This site on the tyrosine recombinase XerC poses a mixed chemical problem: arginines, lysines and histidines lie beside a patch of leucines and valine, so one small binder faces charged, polar and oily surface at once.

Target sequence: MKLRDIQHRWLQQLEGERGLAQLTIKNYSRLTGIDIELLERQGIEATGQLTRPLFERLLVGWRREGLGERSIALKLSAWRTFVQYMLDYQHLSDDPLSGLKAPKIPKRLPKNLDVDSISHLLELPLDDEIAIRDSAMMELLYSSGLRLAELVSLDMDSIDLRYGQLRVVGKGSKTRIVPVGKVAIKAIQRWLKVRAIWLAARPEVALFISQRNQRISQRTVQQRLNFWGKQQGVVGNLHPHKLRHSFASHMLESSGDLRAVQELLGHANLSTTQVYTHLDFKRLAEVYDAAHPRATKGKKSS

Starting design, a 75-residue helical minibinder: MSDEEIDEFEVEVERLGREGRFDEAIERIAEFLGRDPEEVRRRFEELIEKFGADPETREAALTIMPMKLIAEAQQ

This is the structural model for those sequences.
């Protein structure tokens, strides 16, 4: 017996036995009928072909067509009712829909990355060791407003995790000391555990290394950011400078202190022969801690 | 725009601002971003109105404003 014939019998039974609203039955007919017609064009006409992998492919297809969560839930509801009928009347022996949930489609980020969009972007799935490294790099770019060249040049002695300080050598060999937010510190701590395993006691001074245990290249960082940008829903390419410029914009909006933000970015004219005083850093750290969205975990001041 | 081009642009704007050449900096920013110079000037004056008009604040505004514009436009 073909799927279409079984569908007609199911819908007739619903009309006569369940007391369902006629609109519900009409929707079930339309929703399942569309999919049955598609399956027929693919040579899928028998109940024995209704497998879990088939429904997983249908779900992917619905998302590709642009159906929202509500529409997908309606389709799943209709198909669950139809599959239950086929189980009850022995057209199926196993339920191919058991436990299947509609996965959520990642939200597209706006072109203008506000604080909430940056937070979403930086919440990487930490499924492997490369993701742990990449999370630390991206958190640090945004946390401290680094240039790409500055990030790859960082050594293990550039960062003081106890005090949340980072020594950065910028253009013209000018050095600045900038705060590191607690979210970035935690990401770096996770990375340092992985880094130690990769090195297996081999000496290396670079903070960020490749899988070949060498200082990470600028090109690799660019490739990883572009990859994560696409995974996290960024429109267009995610460049390292985007995180630095987002830091600048967000710090200005939150702190209201143009000069402090300029200093944090390494644009202030500090003498290369001057000792950076604890008072100079303390003032910047206070502005940073009050204003940076990721200075403390879970901070959301409105 | 490459990361290197953006870095070079930032250094050039920083120099112009330090030298007090604010109108030239605004024109350079507008050219680099492909934006209307009058729009860039309005954004600059908004920052000056909010934060102050002294030379050091004008310099900081020239440094930060193009970063805000780039972050907003993804360019």
């Amino acid at each position: 017996m073909k799927l279409r014939d079984i569908q007609h019998r199911w819908l007739q039974q619903l009309e006569g036995e369940r007391g369902l609203a006629q609109l519900t039955i009409k929707n079930y007919s339309r929703l399942t009928g569309i999919d049955i017609e598609l399956l027929e064009r693919q040579g899928i006409e028998a109940t024995g072909q209704l497998t879990r992998p088939l429904f997983e492919r249908l779900l992917v297809g619905w998302r590709r067509e642009g159906l929202g969560e509500r529409s997908i839930a309606l389709k799943l509801s209709a198909w669950r009712t139809f599959v239950q009928y086929m189980l009850d009347y022995q057209h199926l022996s196993d339920d191919p829909l058991s436990g299947l949930k509609a996965p959520k489609i990642p939200k597209r980020l706006p072109k203008n990355l506000d604080v909430d969009s940056i937070s979403h972007l930086l919440e990487l799935p930490l499924d492997d060791e490369i993701a742990i490294r990449d999370s630390a790099m991206m958190e640090l770019l945004y946390s401290s407003g680094l240039r790409l060249a500055e990030l790859v040049s960082l050594d293990m002695d550039s960062i003081d995790l106890r005090y949340g300080q980072l020594r950065v050598v910028g253009k013209g060999s000018k050095t600045r000391i900038v705060p590191v937010g607690k979210v970035a510190i935690k990401a770096i701590q996770r990375w340092l555990k992985v880094r130690a395993i990769w090195l297996a006691a081999r000496p290396e001074v670079a903070l960020f290394i490749s899988q070949r245990n060498q200082r990470i290249s600028q090109r690799t960082v660019q490739q990883r950011l572009n990859f994560w940008g696409k995974q996290q829903g960024v429109v267009g390419n995610l460049h390292p400078h985007k995180l630095r410029h987002s830091f600048a914009s967000h710090m200005l909006e939150s702190s209201g202190d143009l000069r402090a933000v300029q200093e944090l970015l390494g644009h202030a004219n500090l003498s290369t022969t001057q000792v950076y005083t604890h008072l100079d850093f303390k003032r910047l750290a206070e502005v940073y801690d009050a204003a940076h969205p990721r200075a403390t975990k879970g901070k959301k001041s409105s | 725009m490459s990361d290197e081009e953006i870095d070079e642009f930032e250094v050039e704007v920083e120099r112009l601002g330090r030298e007090g050449r604010f109108d030239e900096a605004i024109e350079r920013i507008a050219e680099f971003l492909g934006r209307d110079p009058e729009e860039v000037r309005r954004r600059f004056e908004e920052l000056i109105e909010k934060f102050g008009a002294d030379p050091e604040t004008r310099e900081a505004a020239l440094t930060i404003m193009p970063m805000k514009l780039i972050a907003e436009a993804q360019q």

All structures and binding changes here are computed predictions, not measurements. Each trial modifies the parent sequence, meaning the best design so far, and only improvements carry forward.

## Trial 1: Arg18 and Gln74

With arginine 18 and glutamine 74 both swapped to tyrosine, predicted recognition of the target roughly equals that of the parent sequence. Tyr18, in helix 1, meets target Gln274. Tyr74, in helix 4, trades a hydrogen bond to the target's Lys111 backbone for broader packing on Pro110, Lys111, Asn112 and Lys242. Losses elsewhere may offset the added contact.

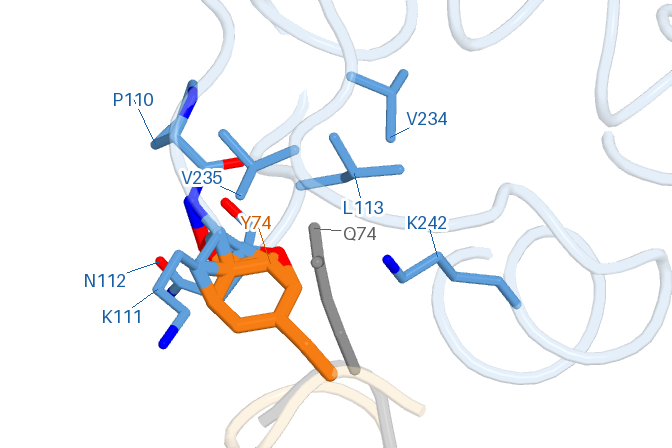
Glutamine 74 (gray) to tyrosine (orange), with target residues including Lys111, Asn112 and Lys242 in blue. Each close-up shows one of several predicted models, with close polar atoms joined by dashes; the text follows the consensus of the predictions, so the two can differ.

## Trial 2: Glu10 and Thr63

Swapping glutamate 10 to asparagine and threonine 63 to isoleucine gives a weaker predicted binder. The shorter, neutral Asn10 in helix 1 loses salt bridges to target Arg147 and Arg244 and a hydrogen bond to His245. Ile63 keeps helix 4's contact with target His267, so position 10 seems the likelier cause, though neither swap is isolated.

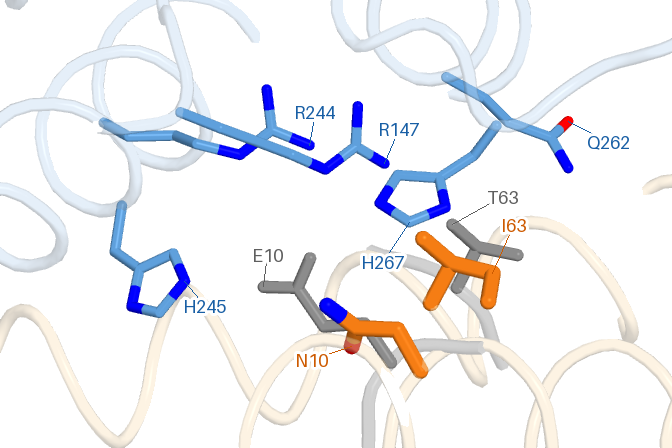
Glutamate 10 to asparagine and threonine 63 to isoleucine, with target Arg147, Arg244, His245 and His267.

## Trial 3: Phe51

Here the swap is phenylalanine 51 to leucine, and modelled binding worsens. From helix 3, the ring covers target Leu252, Gly256 and Leu258, whereas leucine reaches only Leu258. This patch apparently needs breadth as well as hydrophobicity.

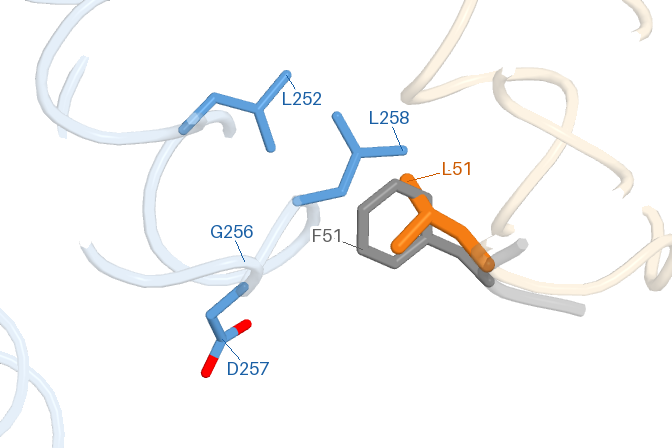
Phenylalanine 51 to leucine, with target Leu252, Gly256 and Leu258.

## Trial 4: Ile6 and Ile70

For isoleucine 6 to leucine with isoleucine 70 to valine, the predicted verdict is roughly neutral. Leu6 in helix 1 stays against target His241 and adds His245, which Val70 still touches from helix 4. These histidines seem to accept modest changes in aliphatic shape.

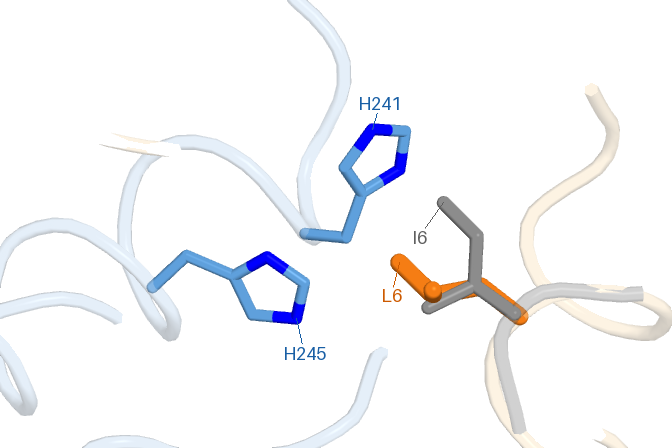
Isoleucine 6 to leucine, with target His241 and His245.

## Trial 5: Glu56 and Ile64

With glutamate 56 and isoleucine 64 both swapped to alanine in helix 4, predicted recognition is poorer. Ala56 still touches target Arg259 but cannot pair with its charge. Ala64 only grazes the patch where isoleucine rests on target Leu258 and Val261. Either loss could explain the decline.

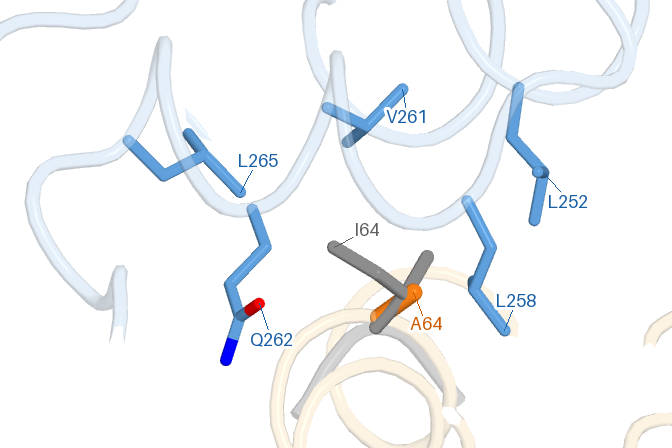
Isoleucine 64 to alanine, with target Leu252, Leu258 and Val261.

## Trial 6: Glu10 and Phe51

Swapping glutamate 10 to arginine and phenylalanine 51 to leucine gives a far weaker predicted binder. Its placement is too uncertain to assign contacts. Leu51 alone costs less, suggesting further harm from putting a positive charge where glutamate pairs with target Arg147 and Arg244.

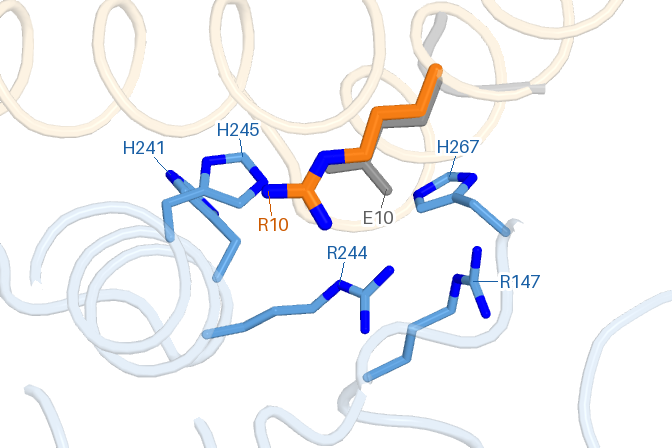
Glutamate 10 to arginine, overlaid on the parent sequence's pose, with target Arg147, Arg244 and His245.

## Trial 7: Thr63 and Pro66

The swaps are threonine 63 to asparagine and proline 66 to glycine, both in helix 4, and modelled binding holds about level. Asn63 stays on target His267 and adds a hydrogen bond to Gln262, while position 66 makes no lasting contact either way. Elsewhere, binder Glu14 gains a salt bridge and Lys68 loses one, perhaps balancing out.

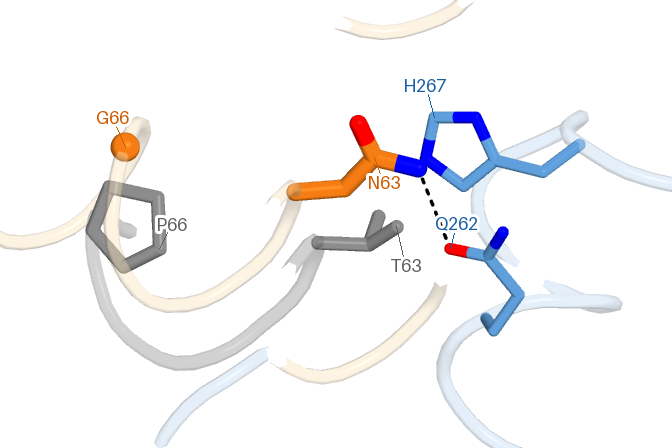
Threonine 63 to asparagine and proline 66 to glycine, with target Gln262 and His267.

## Trial 8: Val11

For valine 11 to aspartate, the predicted verdict is stabilizing for binding. Valine merely leans on target Lys171 from helix 1, while aspartate forms salt bridges with both Lys171 and Arg147. Charge complementarity probably explains the gain, and Asp11 joins the parent sequence.

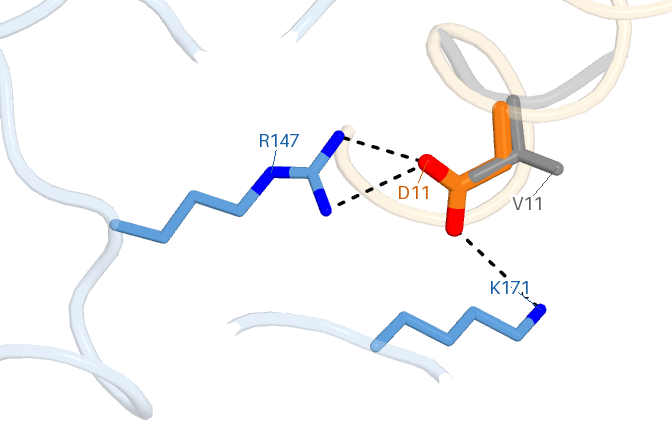
Valine 11 to aspartate, with target Arg147 and Lys171.

## Trial 9: Glu59 and Lys68

With glutamate 59 and lysine 68 both swapped to glutamine in helix 4, predicted recognition improves. Their own contacts do not explain why: Gln59 only brushes target Gln262, and Gln68 gives up a salt bridge to target Glu253 and most packing on Ser249 and Leu252. A new hydrogen bond from binder Thr63 to target Gln262 may contribute. Both swaps carry forward.

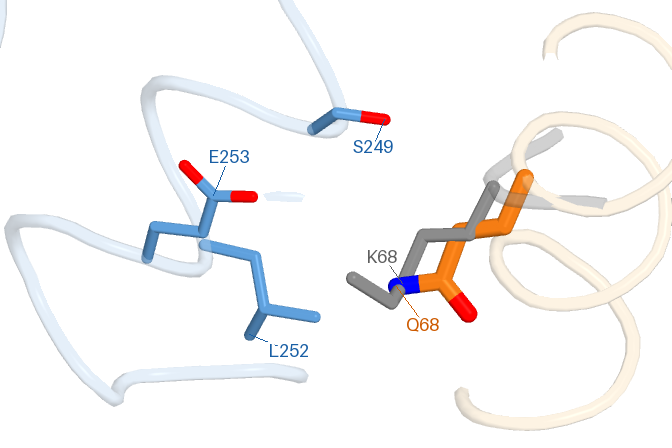
Lysine 68 to glutamine, with target Ser249, Leu252 and Glu253.

## Trial 10: Met67

Swapping methionine 67 to alanine gives a far weaker predicted binder. Methionine extends from helix 4 across target His245 and Leu265, but alanine touches only His245. The binder shifts and loses contacts with target Arg259 and Gln262, suggesting that the long side chain anchors the pose.

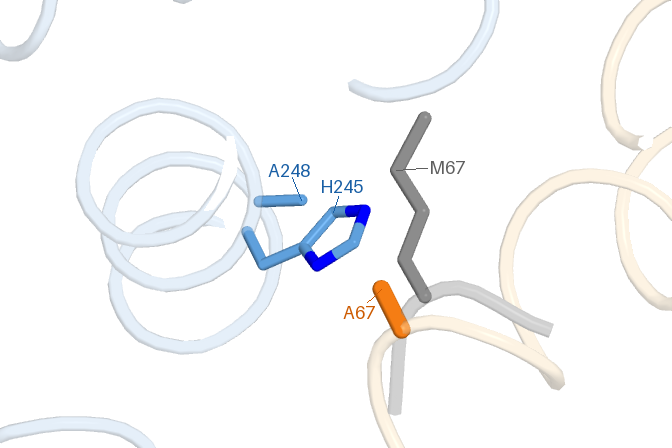
Methionine 67 to alanine, with the earlier binder overlaid on the new pose beside target His245 and Ala248.

## Trial 11: Glu10 and Glu14

The swaps are glutamate 10 to glutamine and glutamate 14 to methionine, and modelled binding worsens sharply. Gln10 keeps the hydrogen bond to target His245, while Met14 touches target His267 without glutamate's hydrogen bond. Hydrogen bonds to target His241 and Gln262 also disappear elsewhere. Removing two acids from helix 1 may weaken its attraction to this basic surface.

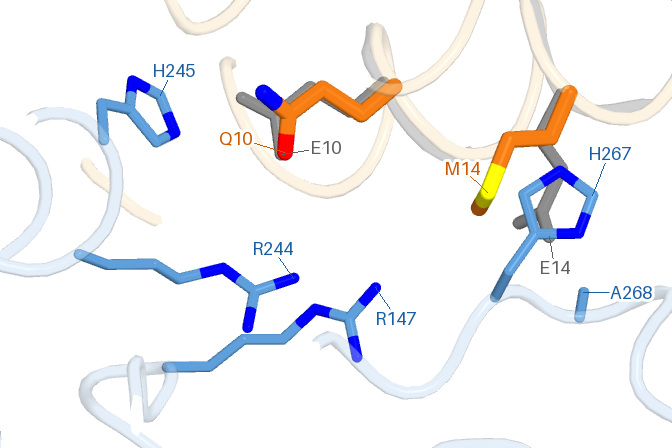
Glutamate 10 to glutamine and glutamate 14 to methionine, with target Arg147, Arg244, His245 and His267.

## Trial 12: Glu14

For glutamate 14 to glutamine, the predicted verdict is about neutral. Gln14 lies against target His267 without the hydrogen bond, so both that bond and this charge seem dispensable. The previous decline may therefore stem from Gln10, methionine itself or their combination.

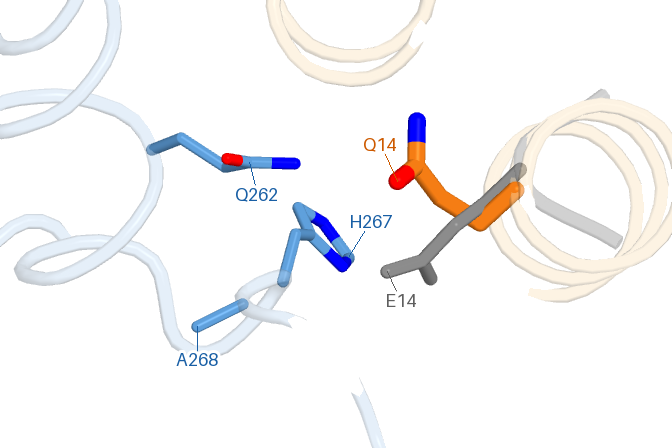
Glutamate 14 to glutamine, with target Gln262, His267 and Ala268.

## Trial 13: Asp54

In the aspartate 54 to methionine variant, predicted recognition is poorer than in the parent sequence. Aspartate reaches from a loop to form a salt bridge with target Arg259, whereas methionine finds no consistent partner. The lost charge pair is the likely cost.

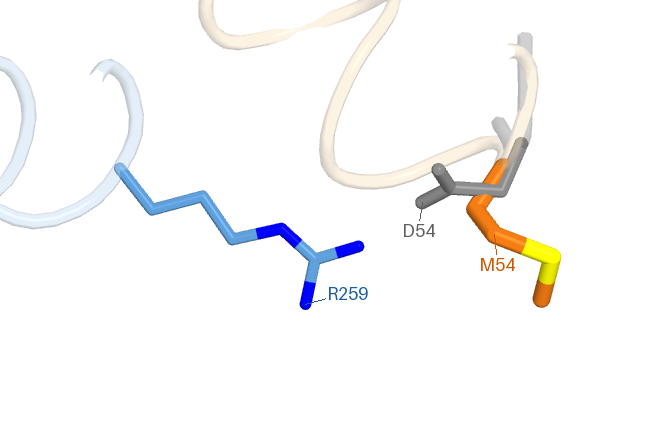
Aspartate 54 to methionine, with target Arg259.

## Trial 14: Asp3 and Phe51

Swapping aspartate 3 to glutamate and phenylalanine 51 to tyrosine gives a stronger predicted binder. The longer Glu3 in helix 1 retains contacts with target Leu148 and Pro240 and hydrogen bonds to His241, adding packing on His241 but losing a bond to Gln222. Tyr51 covers the same patch as phenylalanine. Neither swap can be credited alone, and both are kept.

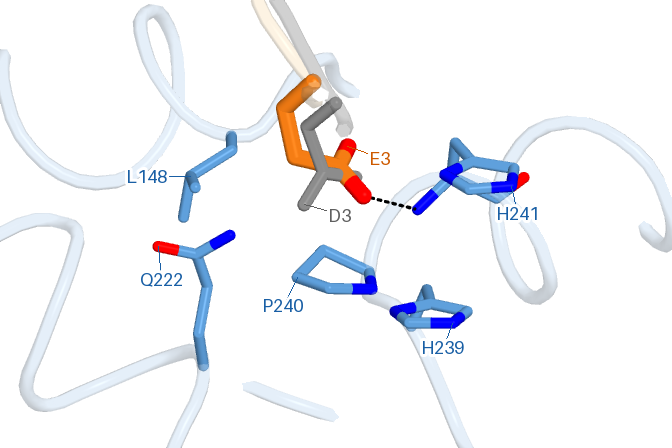
Aspartate 3 to glutamate, with target Leu148, Gln222, Pro240 and His241.

## The resulting design

The best design carries Glu3, Asp11, Tyr51, Gln59 and Gln68. It is predicted to bind far better than the starting design, with a confidently modelled interface.

Final sequence: MSEEEIDEFEDEVERLGREGRFDEAIERIAEFLGRDPEEVRRRFEELIEKYGADPETRQAALTIMPMQLIAEAQQ

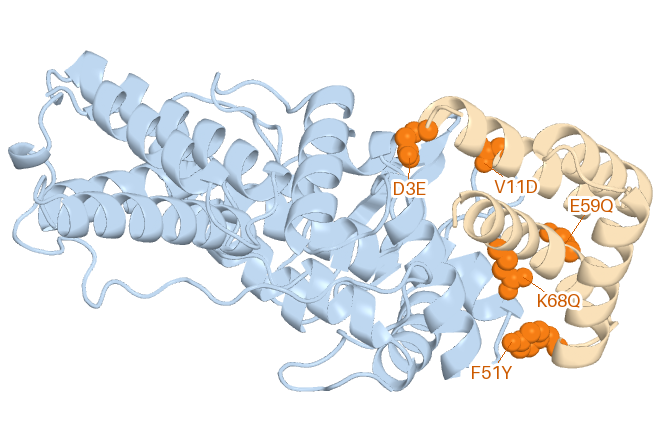
The final complex, with the target pale blue, the binder pale orange and changed side chains as orange spheres.

## What this target wants

The predictions favor acids along binder helix 1: position 3 at target His241, positions 7 and 11 at Arg147, and position 10 at His245, although position 7 is untested. They also favor acids near target Arg259, most clearly at binder position 54.

For the nonpolar surface, they favor an aromatic ring at binder position 51, a long hydrophobic side chain at 67 and probably a bulky aliphatic one at 64. Glutamines at 59 and 68 help as a pair, while positions 6, 14, 63 and 70 tolerate conservative swaps.

The predictions argue against shrinking the hydrophobic anchors or replacing binder Asp54 with a nonpolar residue. Removing or reversing the charge of binder Glu10 also looks risky: every variant that does so fares worse, though each carries a second swap.